Designing a nanobody against a Thiodictyon DUF4276 family protein

The target is a DUF4276 family protein from Thiodictyon, or possibly one domain of it: MSRQVRAVVLCEDRAHWHFARAFLVACGWNERQLASGIAPTAKGAAEQWVRDTFPGELRTYRRKASERICLIVIIDGDRQGVETRIKALEAANQRQPTEHVAIFVPCRNIETWVGYLSGLPVDETTAYNQLKKGHSRAKPAVVLADHCTQHRPLADAPPSLIAACTEWALRLADLR

The starting nanobody, numbered sequentially along its chain, is: EVQLVESGGGLVQAGGSLRLSCVASGITLSSRVMAWYRQPPGNERDWVATIAGIYTQYADSVKGRFTVSRDNAKNTLYLQMNSLEPEDTATYYCWDRRSDIWGQGTLVTVSS

Folding the sequences together gives this model.
């Protein structure tokens, strides 16, 4: 049966959005029920926009909370790292552990995940700007969905990518 | 009907260990997101740990001391609690997120 989950994906750019959309569709989610909230600003301000927008989106989620709605945030760690970004997002309004609110943070940028999922050796400090354009997000996102939904470990994966499967499993996977 | 039954609570001295059990019926644990919560006397319920498949997550206050696990053949969720502190004194509940059903709880008292 198709999933009837409504999702808002709050993110910095279209690369985040395209990856998330492909991942969720591969997990069986209905693309027509996915909505994007992509930062409208230049890349230097996109992270701050996501941080500034998150508290309001969390309040909206809470007003509409059901087993069929969720909030998904994607924000690059850049040079600040995963934990710093999560703390900054939640500074004004913190998620409850029971909520279907998932936060995904590539440690440097999402291109690290794309590279690993495409079979390339990667580290979590390099920006991999060469992977930003001209590379499909669909196949890497499907690979990730297969690993996360089958509960198979990602061999030698970047820690931020392992955390992504954890976040999906604990926050989102039980939605139908 | 989903039913969750906790057991294994009791009185223990600080530094001691306990293992809590949560036996589930009406659901198959392997397909569920399950959590442990605790309610200290006179306080709200606090999240302790969550498990889904091979994935686990812990509250900062218990990280490294508590381990959540499950035995799918026995349809039982466990919480191994080591290095117990008086602040861990609480009624411990298991919870199934999909059904929003709680057990009746098991009391853990940690004496100094």

All structures and binding outcomes here come from computation, and none has been measured.

1. What happens when the binder takes Tyr55Leu + Arg98Tyr, in CDR2 and CDR3? The mutant is expected to reduce affinity sharply. In the parent sequence, Tyr55 rests against the target's helical Cys165, Thr166 and Ala169, while Arg98 lies near a like charge, the target's Arg176. Removing that charge might seem helpful, but leucine also gives up a broad aromatic surface. The mutant cannot be placed reliably on the target, so its contacts are unknown, and either mutation could be responsible.

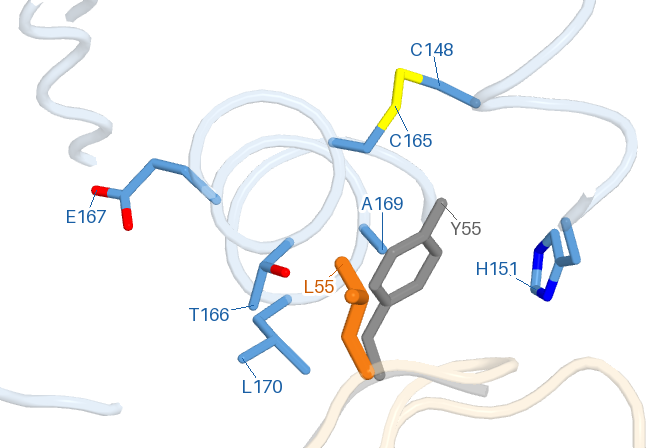
Tyr55Leu is overlaid on the parent's pose near target Cys165, Thr166 and Ala169, with the old side chain gray, the new one orange and target residues blue. Dashes in these pictures mark polar contacts in a single prediction; the text goes by what most predictions agree on, which may be fewer bonds.

2. How does Arg97Met, alone in CDR3, compare with the parent sequence? The calculation strongly disfavors it. The binder's Arg97 hydrogen-bonds to the backbone of target Leu170, lies against Arg171 and forms a salt bridge with Asp174. Methionine is similarly long and flexible, but lacks a hydrogen-bond donor in its side chain. No dependable binding mode emerges, which suggests that this position needs polar interactions and that length is not enough.

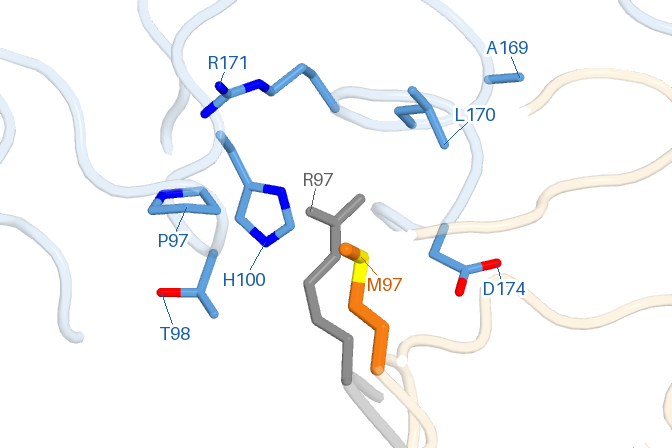
Arg97Met is shown near target Leu170, Arg171 and Asp174.

3. What about Val33Thr + Arg98Tyr, in CDR1 and CDR3? A large reduction in affinity is expected. The binder's Val33 touches target Asp174, and threonine offers a similar shape with a hydroxyl in place of a methyl. Tyrosine at 98 again removes the positive charge beside target Arg176. Both look reasonable chemically, and with the mutant's placement uncertain, the contacts do not explain the loss.

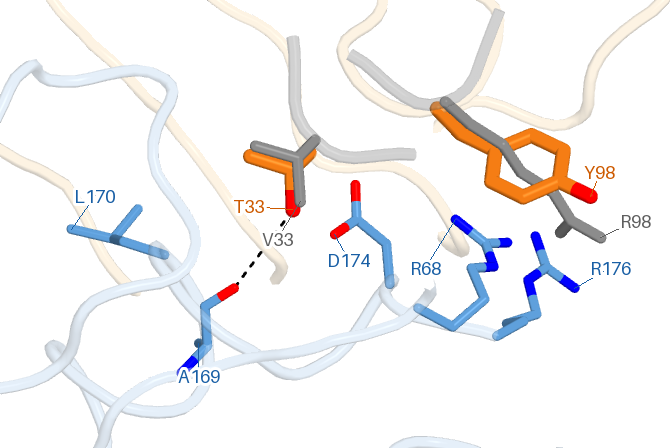
Val33Thr + Arg98Tyr is shown with target Ala169, Leu170, Asp174 and Arg176.

4. Does Ile54Tyr + Tyr55Phe, a pair of neighbors in CDR2, help or hurt? This mutant is disfavored by the calculation. The binder's Ile54 sits against His151 and Pro153 in a target loop, and Tyr55 covers the nearby helix. A ring at 54 may be too bulky, or the hydroxyl at 55 may be missed. The model finds no trustworthy pose from which to decide.

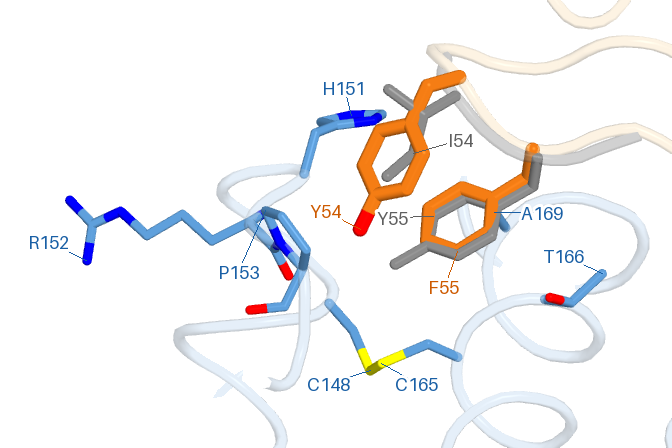
Ile54Tyr + Tyr55Phe is shown near target His151, Pro153, Cys165, Thr166 and Ala169.

5. How does the binder fare with Ile54His + Arg97Phe? Affinity is expected to fall steeply, and the docking becomes uncertain. Histidine puts a polar ring where isoleucine met target His151 and Pro153. Phenylalanine cannot reproduce arginine's bonds to target Leu170 and Asp174. That loss could be enough, as the methionine mutant suggests, so little can be concluded about histidine.

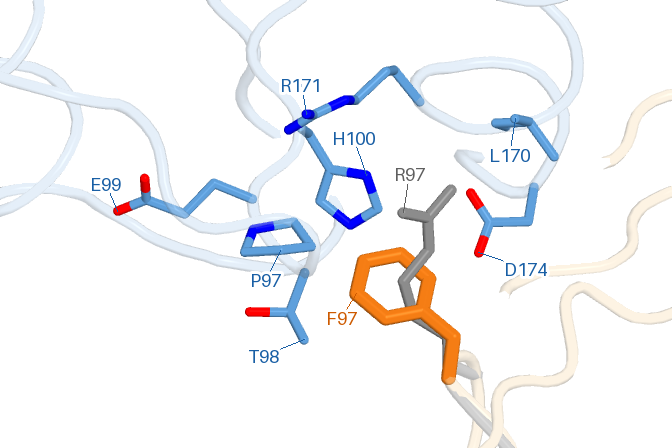
Arg97Phe is overlaid on the parent's pose near target Leu170, Arg171 and Asp174.

6. What follows from Thr50Val + Trp95Leu, in CDR2 and CDR3? The pair is expected to reduce affinity. In the parent sequence, Thr50 contacts target Leu170 and Trp95 contacts target Thr98. Valine keeps roughly the size of threonine, whereas leucine is much smaller than tryptophan and might leave a gap. This remains a guess, since the mutations come together and the modelled arrangement is unreliable.

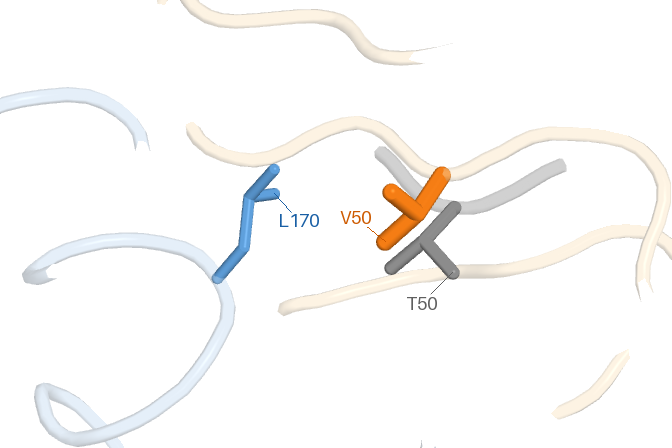
Thr50Val is shown beside target Leu170.

7. What is the effect of Arg97Asn + Arg98Ile, side by side in CDR3? The calculation disfavors this mutant by a wide margin and gives it no clear placement. Asparagine can still form hydrogen bonds, though it has neither the reach nor the charge that arginine used at target Asp174. Isoleucine puts a hydrophobic side chain near target Arg176. With both of these binder arginines gone at once, the result is no verdict on either replacement alone.

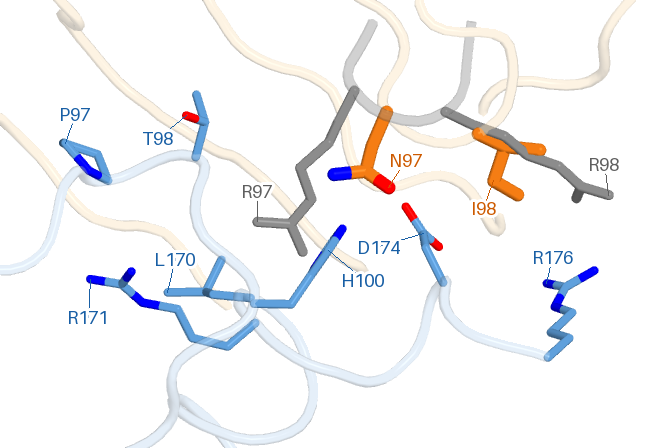
Arg97Asn + Arg98Ile is shown with target Leu170, Arg171, Asp174 and Arg176.

8. How does Val33Ala + Arg97Trp compare? It is expected to reduce affinity greatly. Both binder positions meet target Asp174 in the parent sequence. Alanine trims one side chain, while tryptophan replaces the other's flexible, charged tip with a large, rigid ring system. A poorer match to this acidic spot is plausible, but there is no credible pose to confirm it.

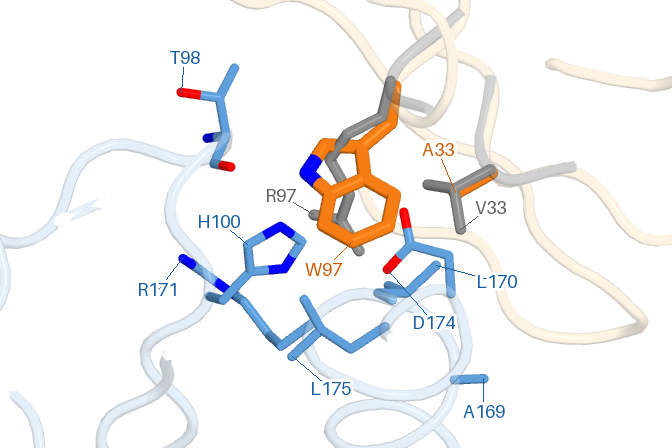
Val33Ala + Arg97Trp is overlaid on the parent's pose near target Leu170, Arg171 and Asp174.

9. What do Ala52Leu + Ile54Val do in CDR2? Together they are disfavored by the calculation. The binder's small Ala52 meets target Ala169, where leucine may not have room. Valine shortens the side chain that reaches target His151 and Pro153. Crowding or lost contact could each account for the result, and the mutant's position on the target is too uncertain to tell.

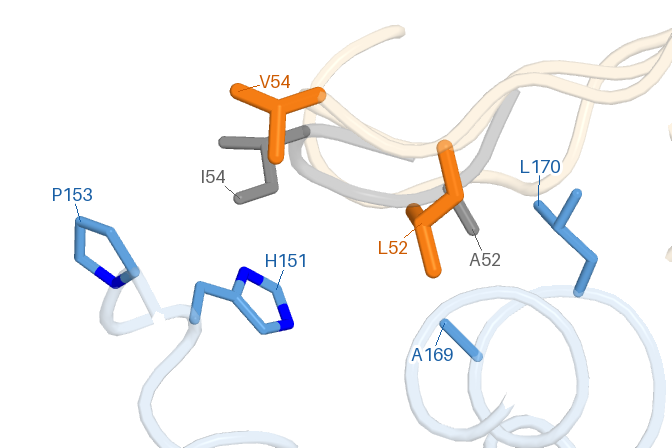
Ala52Leu + Ile54Val is shown near target His151, Pro153, Ala169 and Leu170.

10. And what of Arg97Gly + Arg98Phe? A large drop in affinity is expected, again without a well-defined complex. Glycine removes the side chain that bonded to target Leu170 and Asp174, and may loosen CDR3. Phenylalanine removes the neighboring charge near target Arg176. The likely problem is that neither offers a polar side chain to this charged patch.

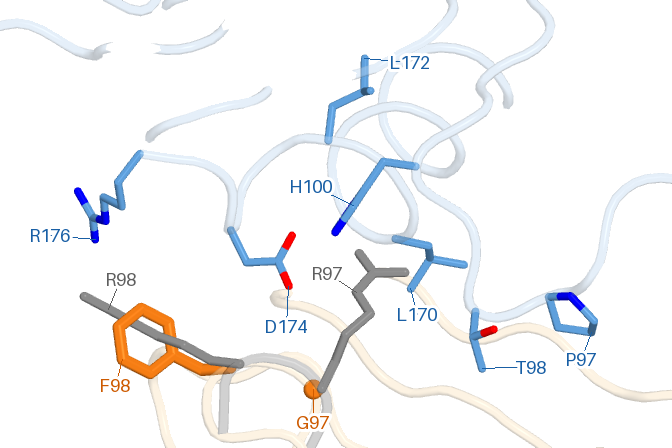
Arg97Gly + Arg98Phe is overlaid on the parent's pose near target Leu170, Asp174 and Arg176.

11. What happens with Ser30Asp + Gln57Glu, in CDR1 and CDR2? This mutant is expected to enhance affinity, and it becomes the parent sequence. Glu57 keeps glutamine's contact with target Leu170 and adds a salt bridge to target Arg171, supplying a complementary charge with almost no change in shape. Elsewhere, the binder's framework Tyr37 gains a hydrogen bond to target Thr98, and its Ala52 now touches Leu170. Position 30 makes no lasting contact before or after, so Glu57 is the likelier contributor, although it is not tested alone.

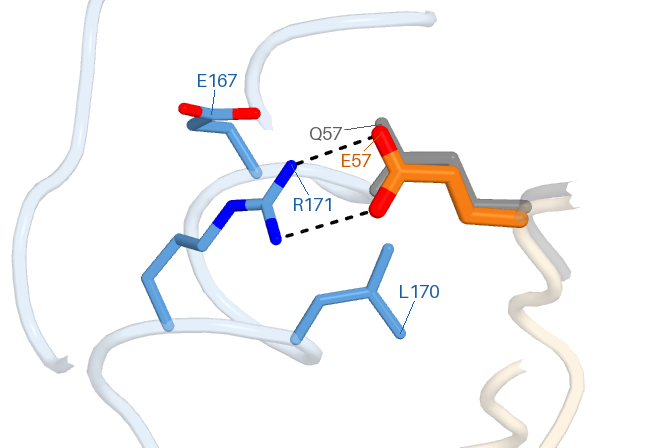
Gln57Glu is shown with target Glu167, Leu170 and Arg171.

12. How does the single CDR2 mutation Thr50Met fare? It is favored by the calculation and is carried forward. Threonine reached only target Leu170, whereas methionine also reaches Pro97 and Thr98 in a target loop. Its long, flexible, nonpolar side chain probably fills the space between that loop and the helix. The binder's Tyr55 also gains contact with target His151 and a hydrogen bond to the backbone of Cys148. The gain comes even though binder Ala52 loses touch with Leu170 and binder Glu57 now lies near the like charge of target Glu167.

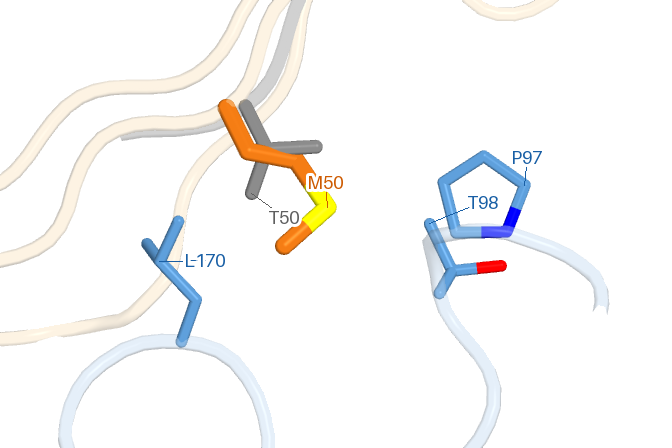
Thr50Met is shown with target Pro97, Thr98 and Leu170.

13. What do Ser31Asp + Val33Thr bring to CDR1? They are expected to reduce affinity, so the parent sequence stays. Asp31 makes fuller contact with target His151 than serine did, while Thr33, like the valine in this parent, only grazes target Ala169, Leu170 and Asp174. Binder Ala52 gains contact with Leu170, and binder Arg97 with Asp174, but Tyr55 loses its hold on target Cys148 and His151. These mixed changes give no clear explanation. Val33Thr has now appeared in two disfavored mutants, though never alone.

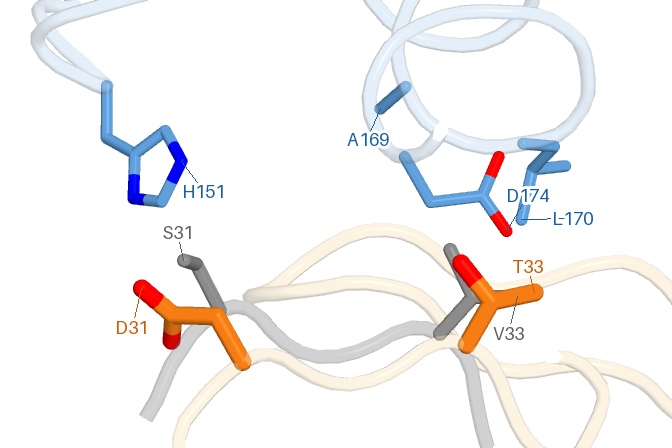
Ser31Asp + Val33Thr is shown near target His151, Ala169, Leu170 and Asp174.

14. What is the result of Ser31Thr + Arg97Asn? The calculation favors this mutant, which becomes the parent sequence. Thr31 settles against target His151, which serine only brushed. Arg97 had been bonding to the backbones of target Thr98 and Leu170, touching His100 and pairing with Asp174. Asn97 instead hydrogen-bonds to target Arg176 and the backbone of Asp174, suiting an amide that can both accept and donate. Binder Arg98 now lies against Asp174 and forms a salt bridge with it. New hydrogen bonds join the backbones of binder Val33 and Ile54 to target Asp174 and His151, respectively, while Tyr55 loses its bond to Cys148. Why did Arg97Asn fare differently in mutant 7? Keeping Arg98 to pair with Asp174 may be the reason, but the parent also differs, and Thr31 may share the credit.

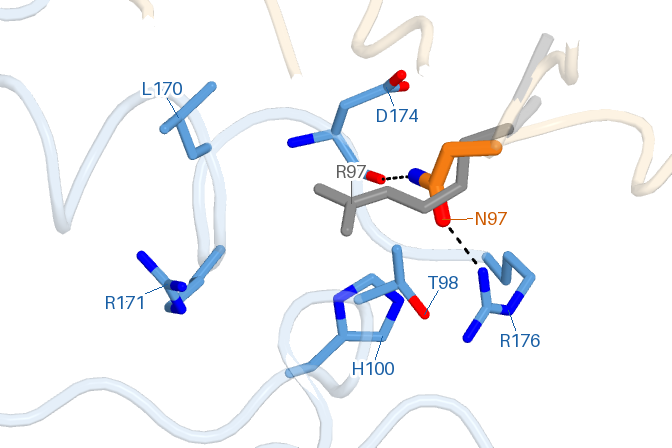
Arg97Asn is shown with target Thr98, His100, Leu170, Asp174 and Arg176.

15. How do Gly53Ala + Tyr55Ala affect CDR2? They are expected to reduce affinity severely, leaving no reliable pose. The binder's Tyr55 spans target His151, Cys165, Thr166 and Ala169, a surface alanine is too small to cover. Gly53 only skims His151, but glycine permits backbone shapes that are difficult for other residues. Lost packing and a strained loop are both possible causes.

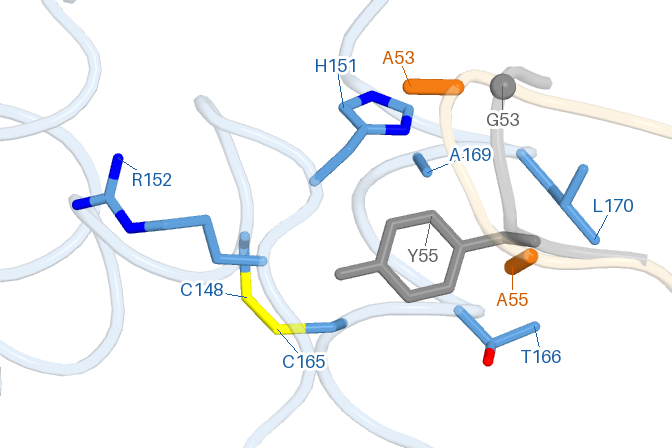
Gly53Ala + Tyr55Ala is overlaid on the parent's pose near target His151, Cys165, Thr166 and Ala169.

16. What about Met50Thr + Gly53Ala? The pair is strongly disfavored by the calculation, and its placement is uncertain. Restoring threonine undoes the mutation that extended binder position 50 to target Pro97 and Thr98, which probably accounts for some of the loss. Gly53Ala, beside target His151, is shared with the previous mutant and may contribute, but its own effect is unknown.

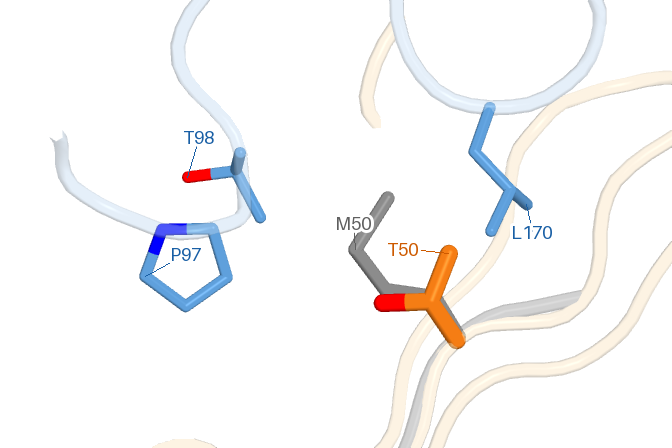
Met50Thr is overlaid on the parent's pose with target Pro97, Thr98 and Leu170.

The best design is mutant 14, which carries Ser30Asp + Ser31Thr + Thr50Met + Gln57Glu + Arg97Asn. It is expected to have much higher affinity than the starting nanobody, and its interface is modelled with confidence.

Its sequence is: EVQLVESGGGLVQAGGSLRLSCVASGITLDTRVMAWYRQPPGNERDWVAMIAGIYTEYADSVKGRFTVSRDNAKNTLYLQMNSLEPEDTATYYCWDNRSDIWGQGTLVTVSS

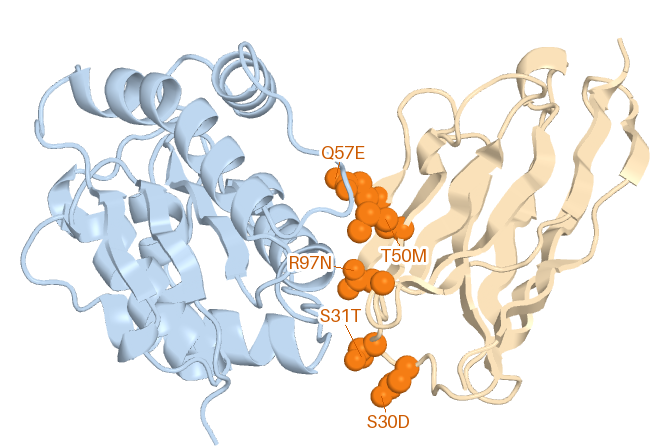
The whole final complex is shown with the target pale blue, the binder pale orange and the side chains that differ from the start as orange spheres.

What does this target want from a binder? The predictions favor a long, nonpolar side chain at binder position 50, bridging target Pro97, Thr98 and Leu170, with the binder's aromatic Tyr37, Trp47 and Trp95 around the same target loop. Methionine at 50 is the only gain traced to a single mutation. Along target His151, Pro153 and the helix bearing Ala169, they favor Thr31, a small Ala52, Gly53, a branched Ile54 and the broad ring of Tyr55.

At the target's charged residues, the predictions favor complementary polar groups: Glu57 for Arg171, Asn97 for Arg176 and the Asp174 backbone, and Arg98 and the Val33 backbone for Asp174. They argue against a nonpolar residue at 97 and, less directly, against replacing Arg98, Val33 or Gly53, or shrinking Tyr55 or Trp95. Those latter cautions all rest on paired mutations, so they are less certain.